Biochemist: The target is bacterial calpastatin: MSEQDPFDLNRFINTQNQVFDRVLAELKNGRKRSHWMWYTFPQLDGLAQSTTSKYYAIKSPEEAIAYLNHPVLGARILECANTIVAIEGKTVSEIFGYPDDLKLKSSMTLFSEVSAEPIFIRVLDRYFHGDRDDRTLQLLKKLKNTK

The starting minibinder is: PPLPSSPRARRVRARIAAAMRVLRRRDRALRRERARLGGRDRAVNRAIEEINDVLDELFPLANDPDLDEILDEADQ

The predicted pose of the binder on its target:
């Protein structure tokens, strides 16, 4: 990809730009109704095997950091996380449904591991009893061990 | 607002939308079945996961303003 986008973060921008207003409206209404999970709440690579999941998978902690530092993508995921933590009277299963509720857990675990932002932990506390996604943690540990 | 597109891109979007409607109907039926079975049936869960992966792939394509360019590249 270009030297100004070494992780090809534009793949997220290109897709999100078409649907992000819908994403935010659905989250504000407390119910995900359309199909935007893989590129809106990205997961670490190695958790899923479909073509779509691999295309949007975050490949490294460095890519996750770059995602959060991106002026558009970082702002969007923070806005989404703040929106979902503010929803009252619903479980994560009622908001996202299966399996998107589990994708949220994986995504919030990833970003909580590379960021000091408290919101990712607050999502895990509110909707997952503070539990992390163990598979995400295992994959991150392996990436650190490879140097 | 409607995406600018050629007649070919409009036909492809219409076919994608039709496929997505079929998949969404199946997804809703499977979710009712999953609820009835307490979420423990692995085959029902896998079917939901597979349908959602396809829908996640189709949804951004149906909304892509560059669909004409994608279709032109696919003809190569």
């Amino acid at each position: 990809m270009s030297e100004q986008d070494p992780f090809d973060l534009n793949r997220f921008i290109n897709t999100q730009n078409q649907v992000f207003d819908r994403v935010l409206a659905e989250l504000k209404n407390g119910r995900k109704r359309s199909h935007w999970m893989w590129y809106t709440f990205p997961q670490l690579d190695g958790l899923a095997q479909s073509t779509t999941s691999k295309y949007y998978a975050i490949k490294s902690p460095e890519e996750a950091i770059a995602y959060l530092n991106h002026p558009v993508l970082g702002a969007r995921i923070l806005e989404c996380a703040n929106t979902i933590v503010a929803i009252e009277g619903k479980t994560v299963s009622e908001i996202f449904g299966y399996p998107d509720d589990l994708k949220l857990k994986s995504s919030m675990t990833l970003f909580s591991e590379v960021s000091a932002e408290p919101i990712f932990i607050r999502v895990l506390d509110r909707y997952f009893h503070g539990d992390r996604d163990d598979r995400t943690l295992q994959l991150l540990k392996k990436l650190k061990n490879t140097k | 607002p409607p995406l600018p597109s050629s007649p070919r891109a409009r036909r492809v979007r219409a076919r994608i939308a039709a496929a997505m409607r079929v998949l969404r109907r199946r997804d809703r039926a499977l979710r009712r079945e999953r609820a009835r079975l307490g979420g423990r049936d692995r085959a029902v869960n896998r079917a939901i996961e597979e349908i959602n992966d396809v829908l996640d792939e189709l949804f951004p394509l149906a909304n892509d303003p560059d669909l004409d360019e994608i279709l032109d590249e696919a003809d190569q």

Structural biologist: All the complexes are modelled, so structures and binding outcomes alike are predictions rather than measurements.

Biochemist: What does N45→S/D56→A do in the binder's second helix?

Structural biologist: The modelled interface deteriorates sharply. N45 originally rests against target Y98, and D56 against target H35 and W38. Smaller side chains may give up that contact, but the variant cannot be placed reliably, and neither swap can be blamed alone. The starting design remains our template.

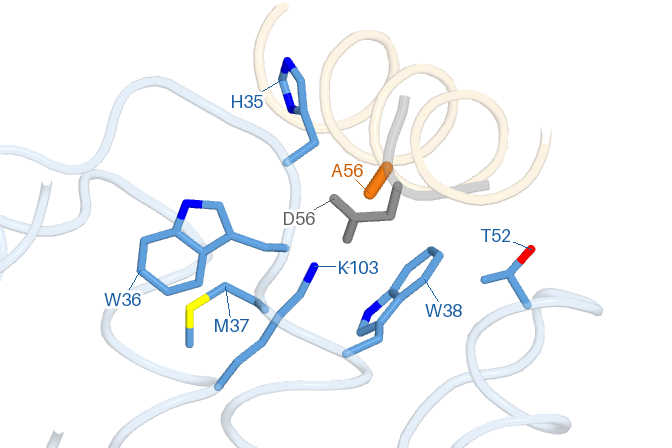
Binder D56→A near target H35, W38 and K103, with the old side chain gray, the new one orange and target residues blue. Each close-up shows one of several predicted models, with close polar atoms joined by dashes; some don't hold up in repeat predictions, and the text doesn't count them.

Biochemist: What about R24→E/A62→P?

Structural biologist: Predicted affinity decreases. In the template, R24 on the first helix grazes target H35, while A62 has no lasting target contact. Reversing a charge or putting proline in the second helix could be responsible, though the variant's position is too uncertain to tell.

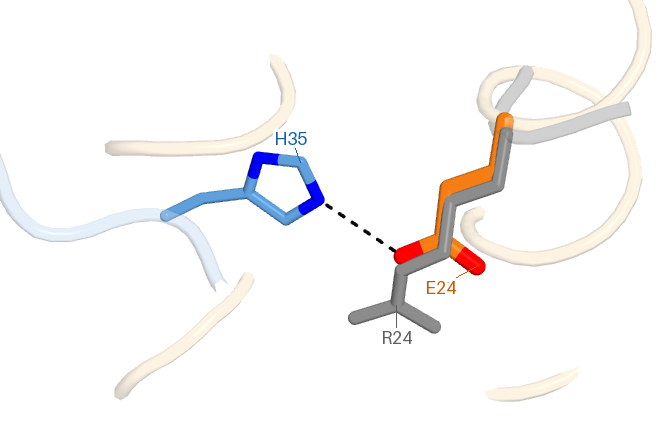
Binder R24→E beside target H35.

Biochemist: And D56→E on its own?

Structural biologist: It is predicted to weaken binding. Glutamate keeps the charge beside target H35 and W38 while reaching one carbon farther. No dependable arrangement emerges, so the contacts leave this loss unexplained.

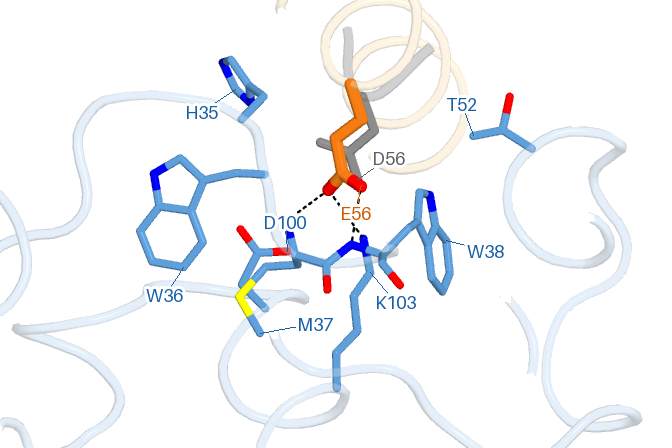
Binder D56→E among target H35, W38, D100 and K103.

Biochemist: How does F59→S/P65→H fare?

Structural biologist: Predicted affinity decreases steeply. The binder's F59 ring, on the second helix, lies against target V19, R22, S34 and H35, and its loop residue P65 brushes target Q18. Serine probably cannot cover the same surface, but histidine may also contribute, and the variant has no clear placement.

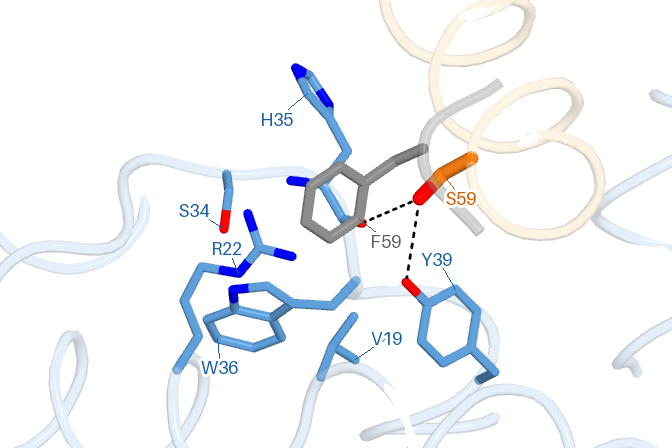
Binder F59→S near target V19, R22, S34 and H35.

Biochemist: What happens with just P65→D?

Structural biologist: The modelled interface deteriorates greatly, leaving the binding position uncertain. The faint original contact with target Q18 hardly explains that. Proline restricts the backbone, so the binder's loop may depend on that stiffness, or may tolerate a negative charge poorly.

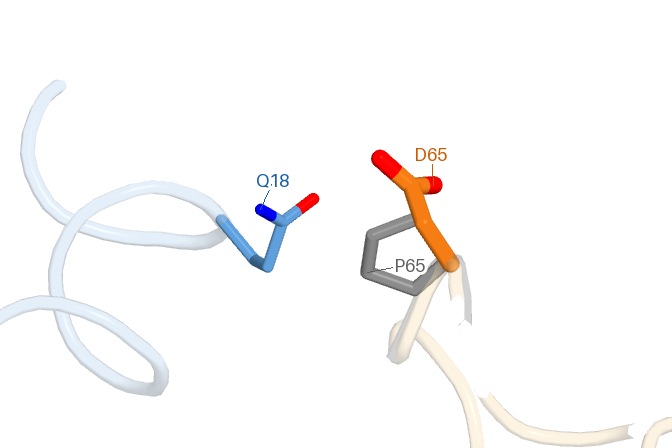
Binder P65→D near target Q18, with the variant overlaid on the template's pose.

Biochemist: And F59→K?

Structural biologist: This swap is predicted to weaken binding severely, and no reliable complex emerges. Lysine replaces a flat ring with a flexible, positively charged chain. That plausibly suits neither the target's nonpolar V19 nor its positive R22.

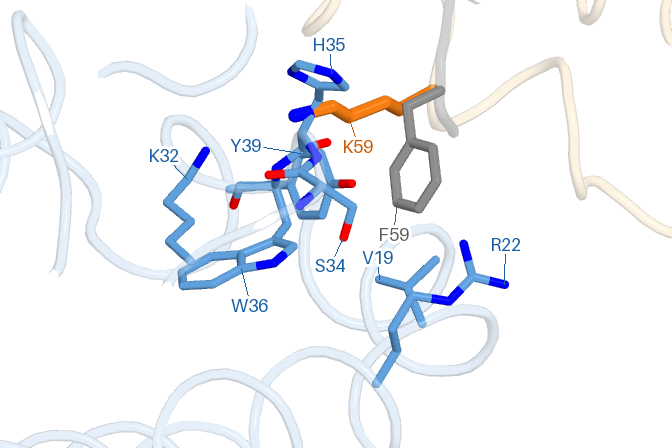
Binder F59→K overlaid on the template's pose, near target V19, R22, S34 and H35.

Biochemist: What comes of E57→I/F59→L?

Structural biologist: There is a large decrease in predicted affinity, with no settled placement. Binder E57, on the second helix, only skims target T52 beforehand. Leucine keeps position 59 hydrophobic, so greasiness alone may not replace the ring, although the accompanying swap clouds that inference.

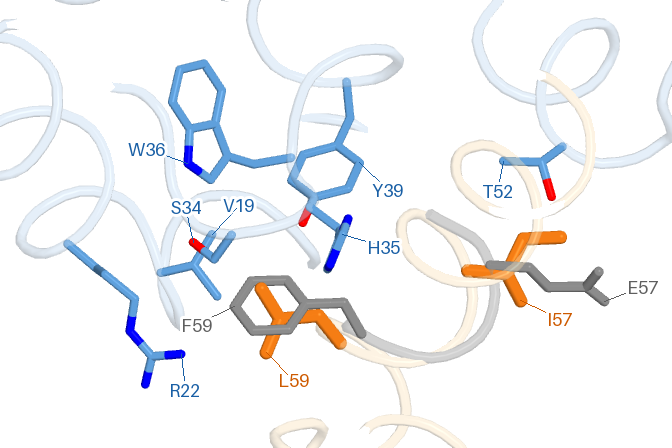
Binder E57→I/F59→L overlaid on the template's pose, near target V19, R22, H35 and T52.

Biochemist: How about E57→Y?

Structural biologist: The modelled interface deteriorates. A bulky aromatic replaces the acid near target T52, but the light original contact and the variant's uncertain position offer no clear cause. The template is still the starting design.

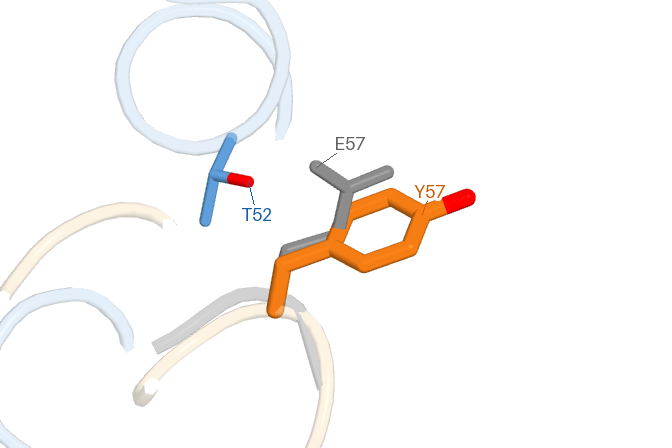
Binder E57→Y overlaid on the template's pose beside target T52.

Biochemist: What does D56→E/P60→A do?

Structural biologist: Predicted affinity increases, and this becomes the template. Binder E56 keeps aspartate's contacts with target H35 and W38 and adds M37. It hydrogen-bonds to the target's M37 and W38 backbone and the W38 side chain, and forms a salt bridge with target K103, despite the like-charged D100 nearby. Binder P60 leaned on target T15 and Y39, whereas alanine only grazes them and Y56. Binder E57 also settles against target T52.

Since D56→E alone lowers predicted affinity, context matters. Removing proline may let the helix position glutamate better, but no variant isolates P60→A.

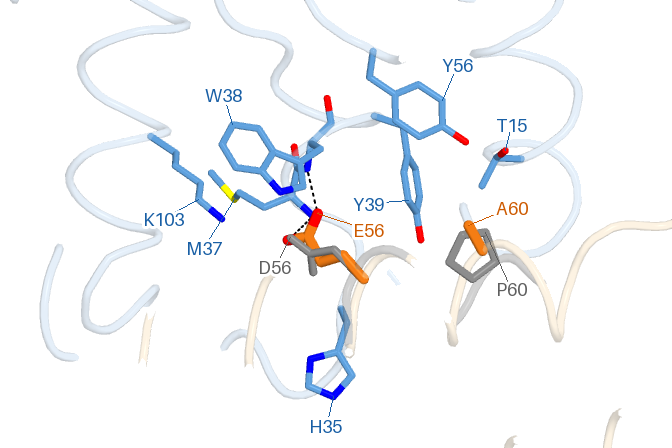
Binder D56→E/P60→A near target T15, H35, M37, W38, Y39 and K103.

Biochemist: And R31→K/E56→Q?

Structural biologist: The pair is predicted to weaken binding greatly. Binder R31, on the first helix, had hydrogen-bonded to the backbone of target Y98, and lysine has less reach. Neutral glutamine at 56 cannot keep the salt bridge to target K103. Either could matter, and the new contacts cannot be assigned with confidence.

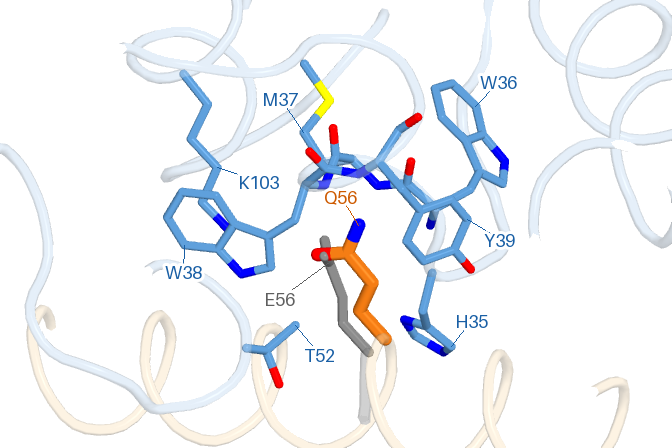
Binder E56→Q overlaid on the template's pose, near target H35, M37, W38 and K103.

Biochemist: What about R15→A?

Structural biologist: Predicted affinity is essentially unchanged. Neither side chain at this first-helix position engages the target consistently, and the template keeps arginine.

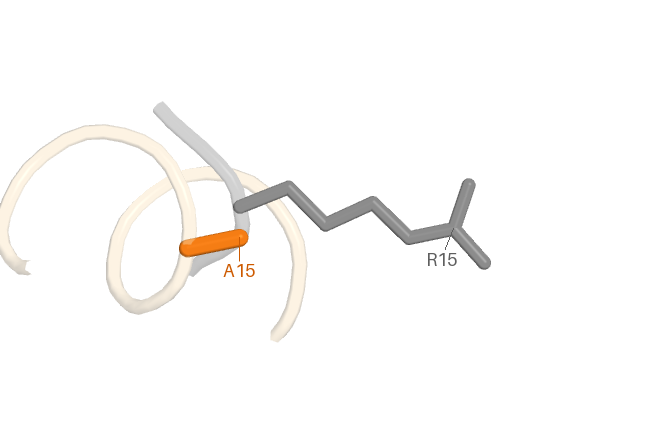
Binder R15→A, with no target residue close enough to be drawn.

Biochemist: How does R31→Q fare?

Structural biologist: The modelled interface improves, and the swap joins the template. Glutamine's amide preserves the hydrogen bond to the backbone of target Y98, so that bond needs no positive charge. Elsewhere, binder E57 gains contact with target W38. The benefit may come from a subtle reseating, since the retained bond alone doesn't explain it.

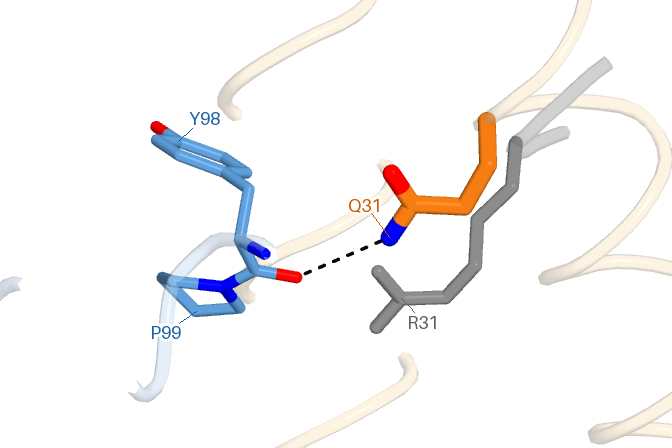
Binder R31→Q beside target Y98 and P99.

Biochemist: What happens with A60→T/E73→A?

Structural biologist: Together they are predicted to strengthen binding, and both carry forward. Where alanine scarcely reached target Y39, threonine, with its methyl and hydroxyl, sits against it and makes a hydrogen bond. Binder E56 gains contact with target W36 but loses its hydrogen bond to the W38 side chain. Position 73, in the binder's third helix, has no persistent target contact either way. Threonine is thus the likelier contributor, though the swaps aren't separated.

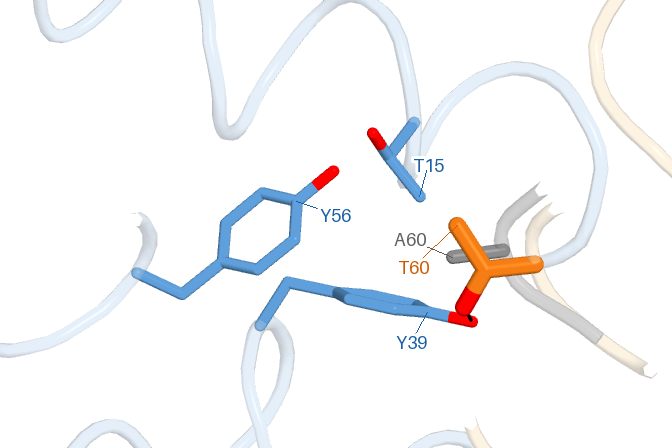
Binder A60→T near target T15, Y39 and Y56.

Biochemist: And R10→A?

Structural biologist: The modelled interface holds about steady. This first-helix position makes no regular contact with the target before or after, and R10 stays in the template.

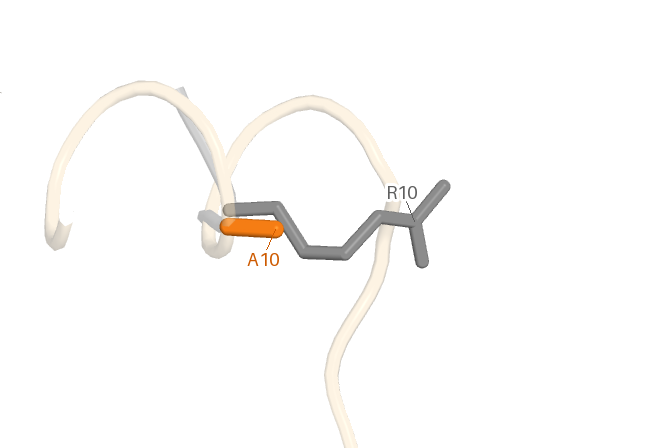
Binder R10→A, with no target residue near enough to show.

Biochemist: What does E57→D/F59→R do?

Structural biologist: Predicted affinity decreases sharply, and the binder shifts. Its F59 had touched target V19, R22, S34, H35 and W36, while arginine keeps only H35, with a hydrogen bond. Binder E57 had lain against target W38 and T52, hydrogen-bonding to the latter; the shorter aspartate instead meets target S50 and bonds to the T51 and T52 backbone.

Binder M20 and R24 lose their hold on target H35, binder D53 trades target W38 for S50, and binder T60 bonds to target T52. The new polar contacts apparently cannot make up for the lost fit, though either swap could drive the shift.

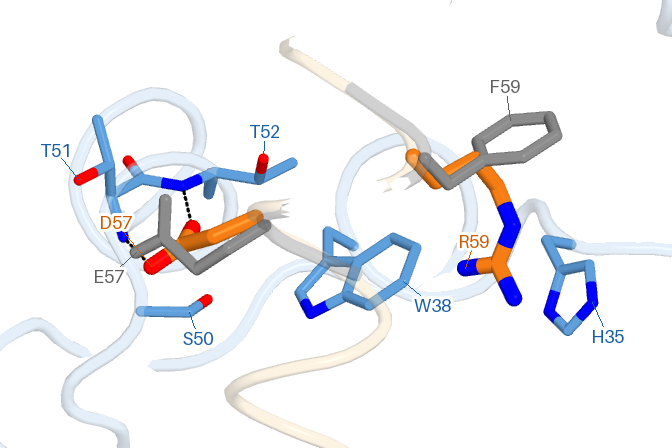
Binder E57→D/F59→R near target H35, W38, S50, T51 and T52, with the old binder overlaid on the new pose.

Biochemist: How about F59→H?

Structural biologist: It is predicted to weaken binding, so phenylalanine stays. Histidine still touches target S34 and H35 and hydrogen-bonds to R22 and the H35 backbone, but loses the close fit against V19, R22 and W36. Binder N52 gains hydrogen bonds to target D100 and K103. Coverage by a larger, nonpolar ring seems worth more here than the added bonds.

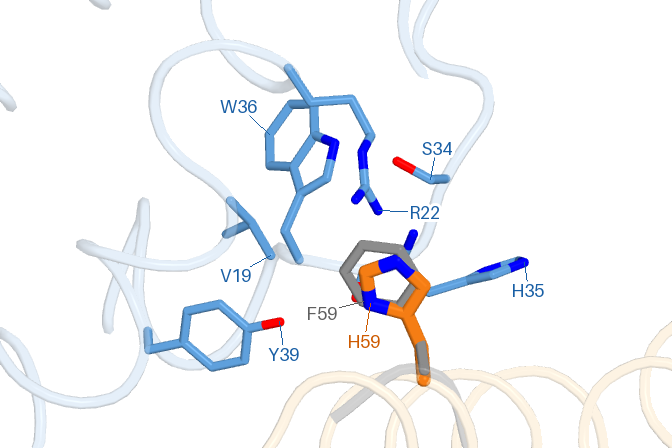
Binder F59→H among target V19, R22, S34, H35 and W36.

Biochemist: Which design comes out best overall?

Structural biologist: The one carrying R31→Q/D56→E/P60→T/E73→A, with a confidently modelled interface and a large predicted improvement over the start: PPLPSSPRARRVRARIAAAMRVLRRRDRALQRERARLGGRDRAVNRAIEEINDVLEELFTLANDPDLDEILDAADQ

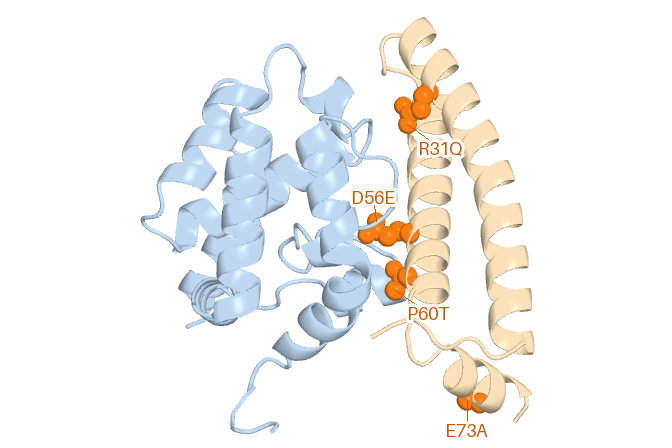
The final complex, with the target pale blue, the binder pale orange and side chains that differ from the start as orange spheres.

Biochemist: So what does this target want from a binder?

Structural biologist: The predictions favor an interface carried mainly by the binder's second helix. Phenylalanine at 59 covers the target patch from V19 and R22 to H35 and W36. Glutamate at 56 reaches the target's M37 and W38 backbone and K103, but is favored only with proline gone from 60, where threonine can bond to target Y39. Binder D53 also pairs with target K103, and binder E57 spans target W38 and T52. Around target Y98, the binder's Q31 and E49 supply hydrogen bonds, supported by contacts from its R34, N45 and I48.

The predictions argue against small, polar or charged replacements for binder F59, tyrosine at 57, and aspartate in place of the loop's P65. Removing the acid at 56 also looks unfavorable, though that evidence comes only from paired swaps. Trimming binder R10 or R15 to alanine makes little predicted difference.